# Substitutions in a minibinder against a SWIM-type domain-containing protein

The target was a SWIM-type domain-containing protein from Ditrysia.

Target sequence: MSSYIRLKVPVVAESILGKIEKRVAELDNKDLLDEELLTLHSVFGNVLERSLDILEKHPSFTAYTTKNKLRVLLEIKGENDRCYRVFPRINYCPCYSFKHQVLEHKSQVFCKHVLAARIALILGRITEHEVTQDQYLMLLRSMYDIEENNG

Starting binder sequence: DELFEKLFKKYYKNPSLFRIKFSQLSDKKAIEFLKKYGDQIVEEYLLPLILIKFGVDPKEIVKGAKDAKDLVKKAVKAAEKNQ

Predicted structure:
């Protein structure tokens, strides 16, 4: 019995982003093309709209990088000056939507924060802030520290 | 084992897909992978992998770690404990 090779939504999503990244790198045009927006919307739906709202409000995201660029953490400001720190390459965000819609229900490939971060990286809408390895570890501690909310 | 290594090296350059494939491993194979390759995985990838696969809260790992090497050791040990 043979099996059919099937494309999975995460593979398709990464392929679309990779194609856009290649186009941006080859052509000096750092805007999403209408064709690319339509393709992204076919996969991400309303999540794309929310991600574009984030990008409109914040034309550049802070990227914390180590000197060798092996470590990258993006900071996205949310409502009421709340910050989300995400790992866009591994596809991780501490937000509620990531936990419930991406991990548990698998109804989304990315949350709006990770999708916005991936698009920002592709379009070069980041501001790098180089940190030491020790400083990066401190950022990780603050990222995972929610003790104040749970009292 | 040779297929296991080739599969993960193939996907390591695409971290989001690597995370999905890692999560699909049995707990036994995931621990074996971490023991063999854990010190080659940057903490940005390692912490979400163990949180998602094993339900390990990374907070105590990062709080107690002295440096990146120590963080990896603690992460692998926590994954073993939580399987």
């Amino acid at each position: 019995m043979s099996s059919y090779i099937r494309l999975k939504v995460p593979v398709v999503a990464e392929s679309i982003l990779g194609k856009i990244e290649k186009r941006v790198a080859e052509l000096d045009n750092k805007d999403l093309l209408d064709e690319e927006l339509l393709t992204l919307h076919s996969v991400f739906g309303n999540v794309l709209e929310r991600s574009l709202d984030i990008l409109e409000k914040h034309p550049s995201f802070t990227a914390y990088t180590t000197k060798n660029k092996l470590r990258v953490l993006l900071e996205i400001k949310g409502e009421n000056d709340r910050c989300y720190r995400v790992f866009p390459r591994i596809n991780y965000c501490p937000c509620y939507s990531f936990k419930h819609q991406v991990l548990e229900h698998k109804s989304q490939v990315f949350c709006k924060h990770v999708l916005a971060a991936r698009i920002a990286l592709i379009l070069g809408r980041i501001t790098e802030h180089e940190v030491t390895q020790d400083q990066y570890l401190m950022l990780l501690r603050s990222m995972y520290d929610i003790e104040e909310n749970n009292g | 084992d040779e297929l296991f290594e080739k599969l993960f090296k193939k996907y390591y350059k695409n971290p989001s897909l690597f995370r999905i494939k890692f999560s699909q491993l049995s707990d036994k194979k995931a621990i074996e992978f971490l023991k063999k390759y854990g010190d080659q995985i940057v903490e940005e990838y390692l912490l979400p992998l163990i949180l998602i696969k094993f339900g390990v809260d990374p907070k105590e790992i990062v709080k107690g770690a002295k440096d990146a090497k120590d963080l990896v050791k603690k992460a692998v040990k926590a994954a073993e404990k939580n399987q």

All structures and effects on binding described here were computed, and none was measured.

## K59G

In the starting design, our first template, K59 in binder helix 5 lay against target Y144 and D145. Against that template, K59G likely lost on binding by a wide margin and was dropped. The variant could not be placed on the target with confidence. Glycine removes the side chain and favors a helix poorly, so both packing and local structure may have suffered.

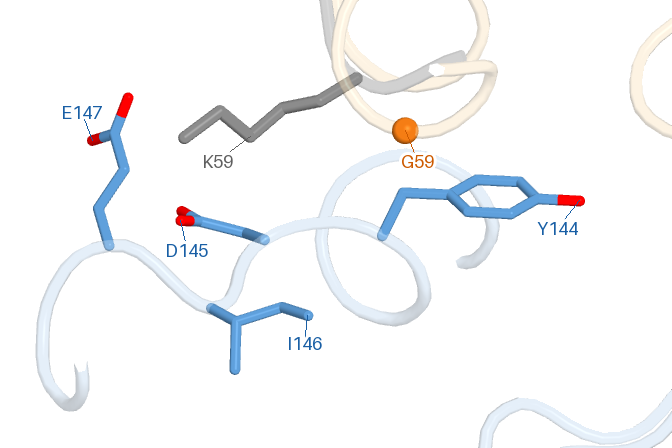
K59G laid onto the template's pose near target Y144 and D145, with the old side chain gray, the new one orange and target residues blue. The close-ups each come from a single predicted structure, whose polar contacts are dashed; a bond that most other predictions lack is treated as absent in the text.

## A68P and K69D

Both substitutions were in binder helix 6, where A68 grazed target R71 and Q133 and K69 had no steady partner. The pair came out as probably tighter and became the template.

P68 packed on target Q133, while D69 stayed clear. Binder R19 gained a hydrogen bond to the target I90 backbone and binder L71 reached target L137, although binder E44 lost its salt bridge to target R89. Proline may have stiffened the start of the helix, where aspartate also suits the helix dipole, but neither was tested alone.

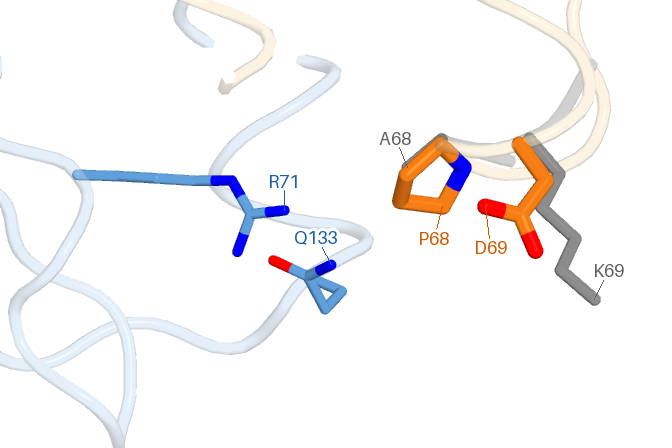
A68P and K69D, with target R71 and Q133.

## P15A and V42L

P15 in binder helix 2 rested on target R89 and I90, and binder V42, in a loop, only brushed target L70. In the complex, the pair was predicted to be affinity-neutral, so the template stayed. A15 and L42 made the same contacts as their predecessors, suggesting that the proline ring was dispensable and the leucine found nothing more to grip.

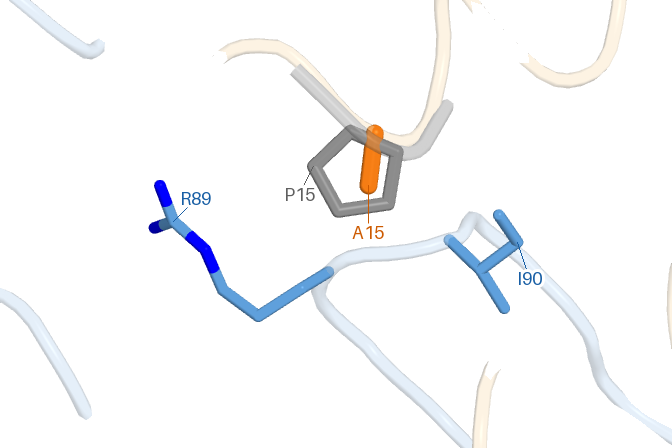
P15A, with target R89 and I90.

## E44V and P68Y

E44 in binder helix 4 packed against target R71 and F87, and binder P68 against target Q133. Compared with the template, this variant likely lost heavily on binding and was discarded.

The pose shifted. V44 lay on target V72 and I90, and Y68 on target Q133 and Y136. Binder E43 found target T66, but binder L17 let go of target P10, V11 and E14. Those losses in helix 2 may explain the cost, though either substitution could have driven the movement.

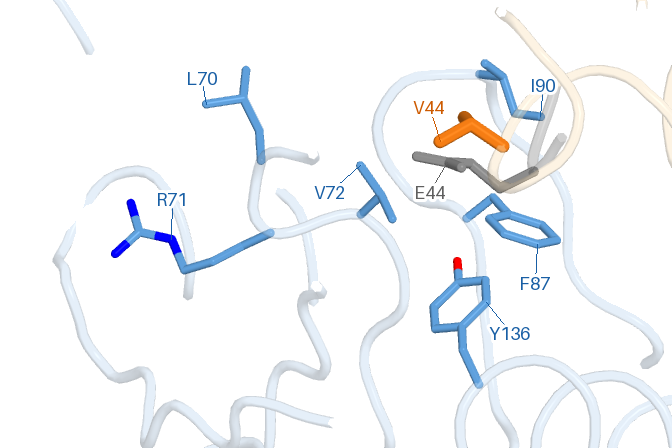
E44V, with target R71, V72, F87 and I90.

## I20V and E44V

Here E44V, at the contact with target R71 and F87, was paired with a shortening of I20, which lay in binder helix 2 against target L7 and P10. The variant was probably looser than the template and was not kept.

V20 held target L7 but missed P10, and binder L71 lost target L137. V44 kept both partners and added target Y136. Shorter reach at position 20 or the missing carboxylate at 44 could account for the loss.

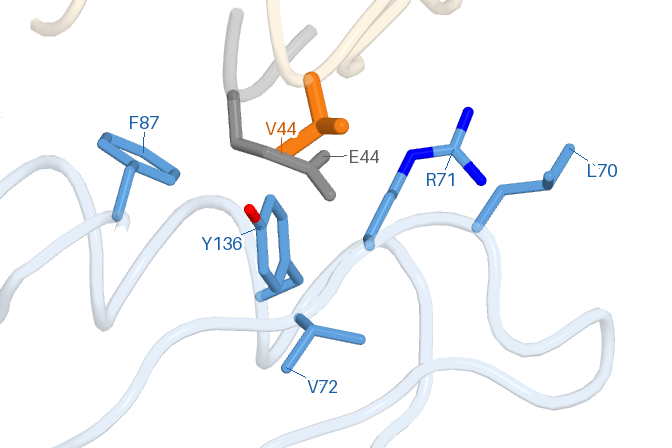
E44V, with target R71, F87 and Y136.

## L49Q

L49 in binder helix 4 made no steady contact with the target. L49Q was predicted to reduce affinity sharply, leaving the template unchanged. No reliable pose emerged, and lost contacts cannot explain that. The leucine may support the binder's own hydrophobic packing, which a polar amide would disturb.

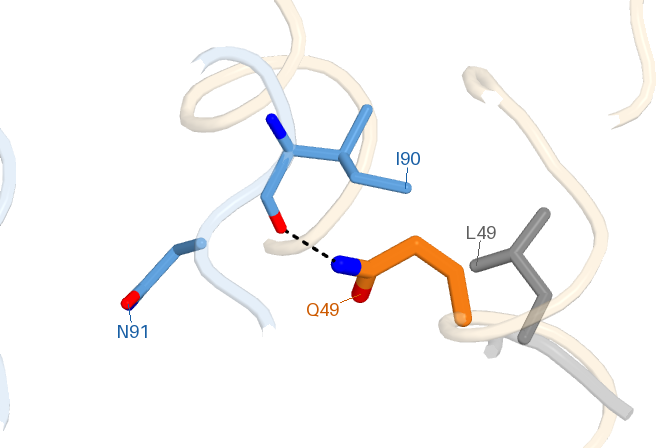
L49Q, with target I90 and N91.

## K10E

K10 in binder helix 1 had no lasting target contact. Against the template, K10E likely won on binding by a wide margin and was carried forward.

E10 did not engage the target either. Elsewhere, binder V42 and Y45 settled onto target V72, and binder E44 onto target L140. Binder K21 and L71 lost their packing on target L7 and L137, and binder V62 lost a backbone hydrogen bond to target R141. The effect was apparently indirect: glutamate might stabilize this lysine-rich helix, or suit the overall charge of a target surface bearing several arginines.

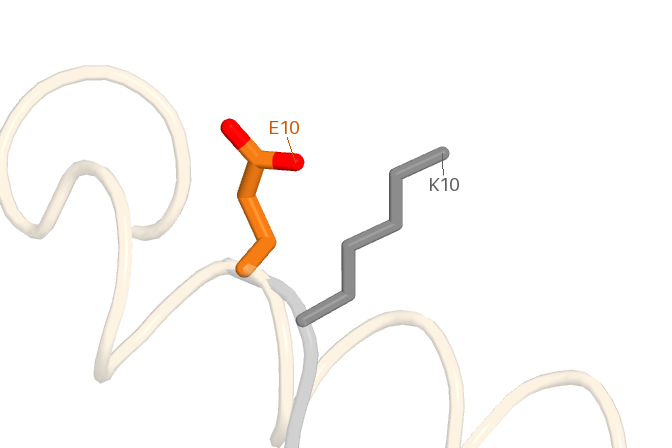
K10E, with no target residue close enough to be drawn.

## L51M

L51 in binder helix 4 sat against target Y92 and Y144. L51M came out as probably looser, and the template was retained.

M51 touched only Y92. Binder V62 and A65 gained backbone hydrogen bonds to target R141, but the salt bridge from binder E43 to target K69 was lost, as was some packing by binder V62 and P68. In this setting, flexible methionine may have bridged the two tyrosines less well than leucine.

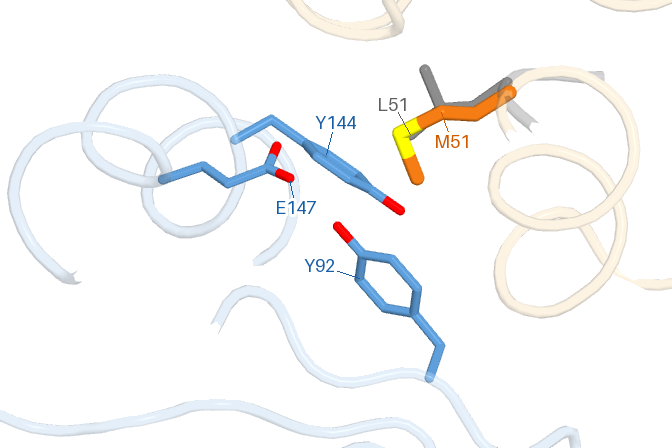
L51M, with target Y92 and Y144.

## K21L and L49Q

In the current template, K21 in binder helix 2 had no steady partner, while binder L49 now touched target I90. The double substitution was predicted to be strongly affinity-reducing and was set aside. It gave no trustworthy pose, just as L49Q alone had on an earlier template. A polar residue at 49 was therefore the likelier cause, and little could be learned about K21L.

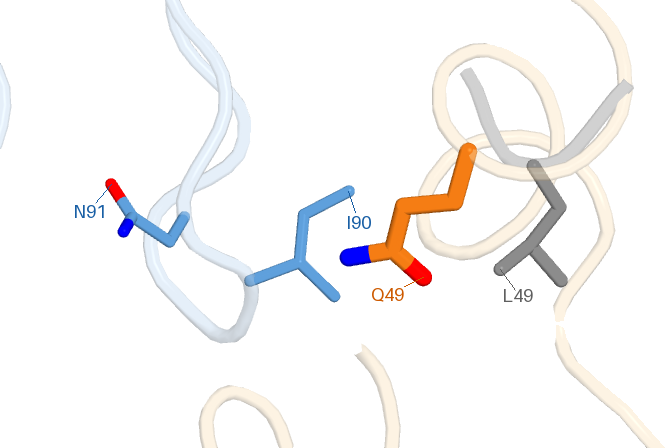
L49Q, with target I90 and N91.

## I50T and L51M

I50 in binder helix 4 made no steady target contact, and its neighbor L51 lay against target Y92 and Y144. Relative to the template, this pair likely won on binding, and it became the new template.

T50 stayed off the target and M51 again touched only Y92, so the contacts did not explain the gain. Since L51M alone had fared worse on the same template, I50T seemed to make the difference, perhaps by adjusting how the helix sat within the binder. Whether it needed the methionine was not tested.

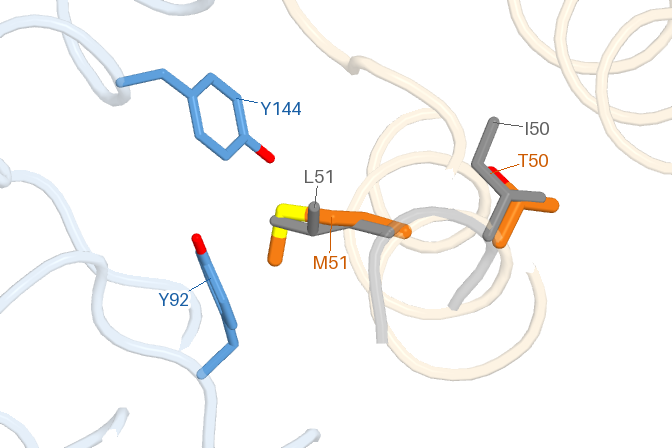
L51M and I50T, with target Y92 and Y144.

## S16E and V42D

S16 in binder helix 2 hydrogen-bonded to target E14, made a backbone-to-backbone bond with target R89 and packed on target I90. Binder V42 rested on target V72. The variant was probably much looser than the template and was dropped.

Its placement was uncertain. Glutamate at 16 would bring a larger, like-charged group up to target E14, and aspartate at 42 would press a charge against a valine. Either could have been enough.

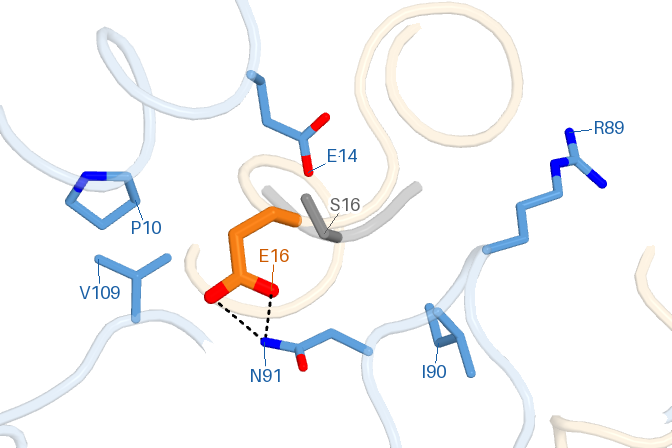
S16E, with target E14, R89 and I90.

## E43D

E43 in binder helix 4 formed a salt bridge with target K69. For the complex, E43D was a large affinity-reducing change by prediction, so glutamate stayed.

D43 paired with target R71 instead, and binder V42, E44 and Y45 all came off target V72. The charge was the same, but the side chain was one methylene shorter, and switching partners plausibly drew this segment off its hydrophobic seat.

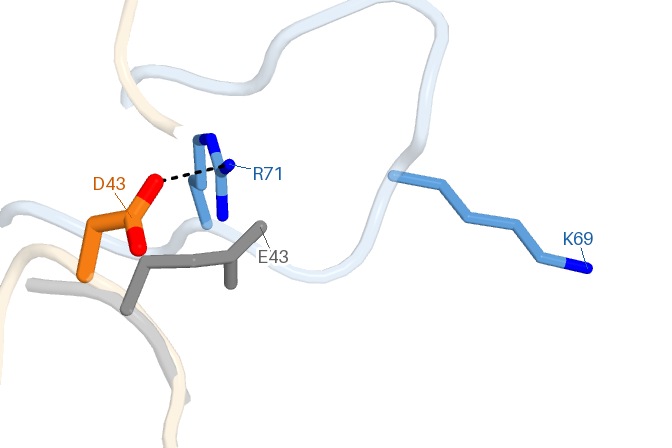
E43D, with target K69 and R71.

## V42Y and E43D

This variant altered both binder V42, which lay on target V72, and binder E43, the partner of target K69. Against the template, it likely lost badly on binding and was not adopted.

Y42 merely skimmed target L70, and D43 again turned to target R71. Binder E44 and Y45 left target V72, and binder S16 lost its packing on target I90. This largely repeated E43D alone, so tyrosine offered no rescue, though its own cost was unclear.

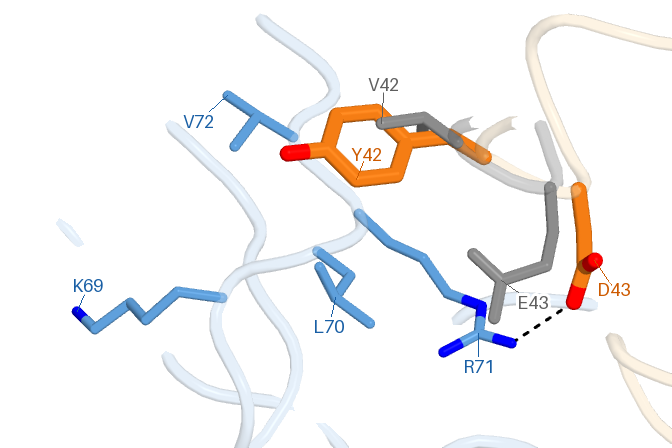
E43D and V42Y, with target K69, L70, R71 and V72.

## E44Y

By now binder E44 formed a salt bridge with target R71, hydrogen-bonded to target Y136 and packed on target V72, F87, Y136 and L140. E44Y was probably far looser, and the template stood.

Y44 packed on target R71, F87, Y136 and L140 but made neither polar bond. Binder V42 and Y45 lost target V72, and the bridge from binder E43 to target K69 broke. Aromatic packing apparently could not replace the carboxylate.

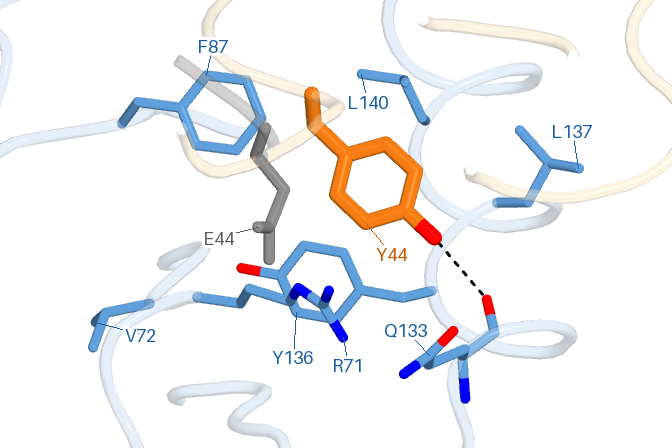
E44Y, with target R71, V72, F87, Y136 and L140.

## L47V and A65N

L47 in binder helix 4 packed on target Y144, and binder A65, in a loop, lightly touched target L137. Together, the substitutions were predicted to reduce affinity and were left behind.

V47 kept target Y144, N65 made a backbone hydrogen bond to target R141, and binder P48 gained target I90. However, binder R19 and L49 lost their packing on I90, and binder E43 lost target K69. Valine, a poorer helix former, may have disturbed helix 4, but the two effects could not be separated.

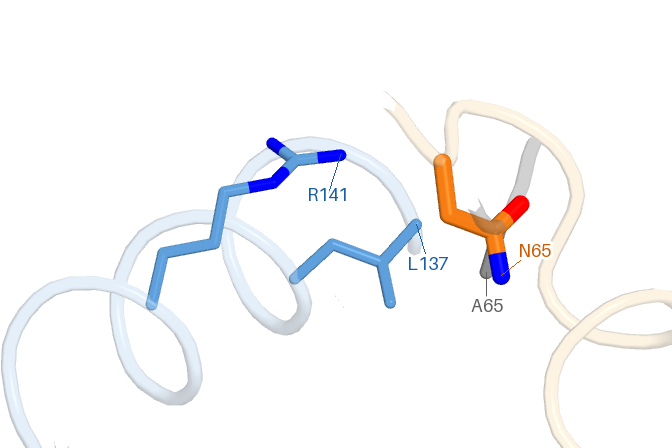
A65N, with target L137 and R141.

## E44Q

E44Q kept the shape but removed the charge of the binder glutamate that paired with target R71 and bonded to target Y136. Compared with the template, it likely lost on binding and was not retained.

Q44 still hydrogen-bonded to Y136 and added a bond to the target V72 backbone, but the salt bridge was gone. As with tyrosine, binder V42 and Y45 left target V72, and binder E43 lost target K69. The milder penalty suggested that size and hydrogen bonding counted for something, while charge helped seat the whole segment.

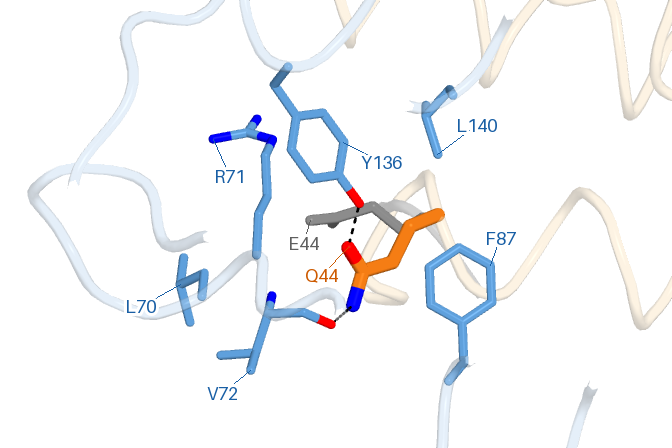
E44Q, with target R71, V72, F87 and Y136.

## R19L and K21Y

In binder helix 2, R19 hydrogen-bonded to the backbone of target I90 and N91 and packed on I90, while K21 now lay against target L7. This variant was probably much looser than the template and was discarded.

No convincing pose was found. A leucine side chain cannot donate hydrogen bonds, which makes R19L a plausible cause, although the tyrosine may also have contributed.

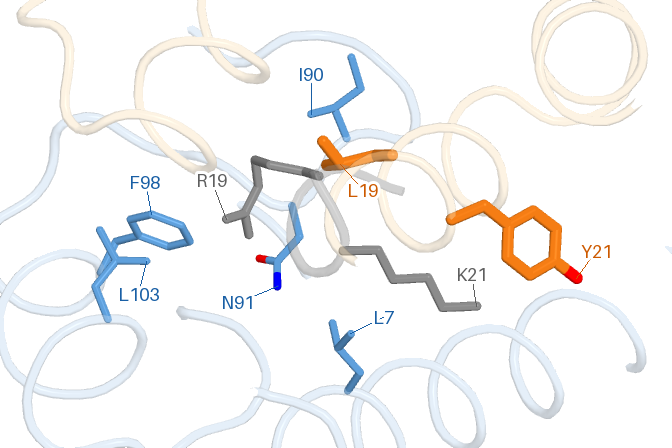
R19L and K21Y, with target L7, I90 and N91.

## I52T

I52 in binder helix 4 packed on target L103. In the complex, I52T was predicted to lower affinity greatly, so the template stayed.

T52 still reached L103, and the only contact lost was binder S16's packing on target I90, which hardly explained so large an effect. A smaller, polar side chain may have covered the leucine poorly or weakened the binder's own packing.

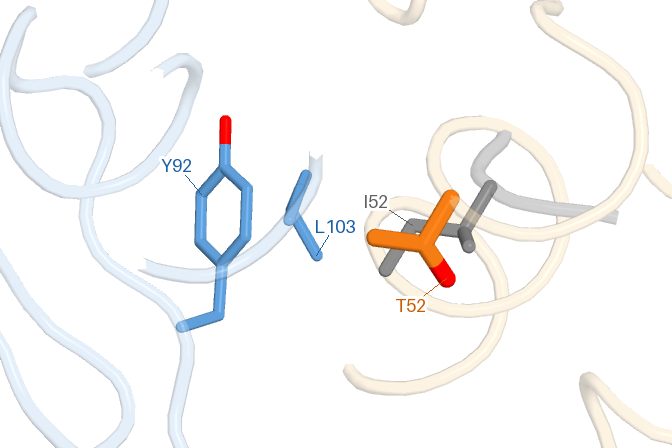
I52T, with target Y92 and L103.

## The best design

The best design carried K10E, I50T, L51M, A68P and K69D. It had a confidently modelled interface and was predicted to bind far better than the starting design.

Final binder sequence: DELFEKLFKEYYKNPSLFRIKFSQLSDKKAIEFLKKYGDQIVEEYLLPLTMIKFGVDPKEIVKGAKDPDDLVKKAVKAAEKNQ

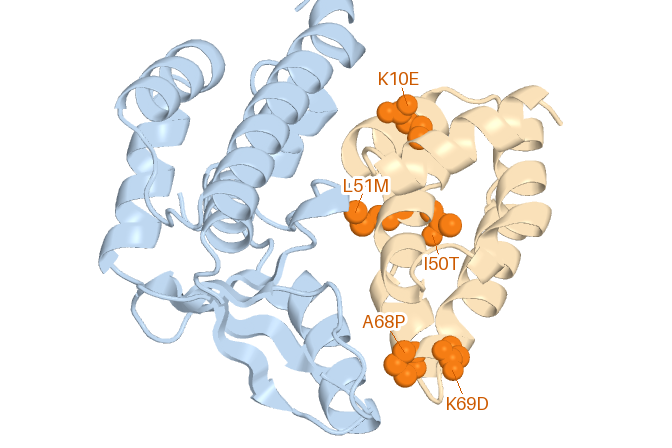
The whole final complex, with the target pale blue, the binder pale orange and side chains that differ from the start as orange spheres.

## What this target wants from a binder

The predictions favor two glutamates in binder helix 4, with E43 reaching target K69 and E44 engaging target R71 and Y136. Shortening the first or neutralizing the second is best avoided, since both went with lost packing of binder V42 and Y45 on target V72. Further along, they favor hydrophobic side chains at binder 49 and 52, against target I90 and L103.

In binder helix 2, the modelled interface rests on a small hydrogen-bonding residue at 16 beside target E14, an arginine at 19 for the target I90 and N91 backbone, and nonpolar residues at 17 and 20 over target P10. Positions 16, 19 and 20 were changed only in pairs, and 17 not at all, so these preferences are less certain.

On the target's C-terminal helix, the predictions favor binder K59 over glycine beside Y144 and D145, with binder L47, P58, V62 and P68 supplying nonpolar packing. They also favor glutamate at binder 10, aspartate at 69 alongside P68, and threonine at 50 alongside M51. None of those three positions touched the target steadily, so the residues behind an interface deserve attention too.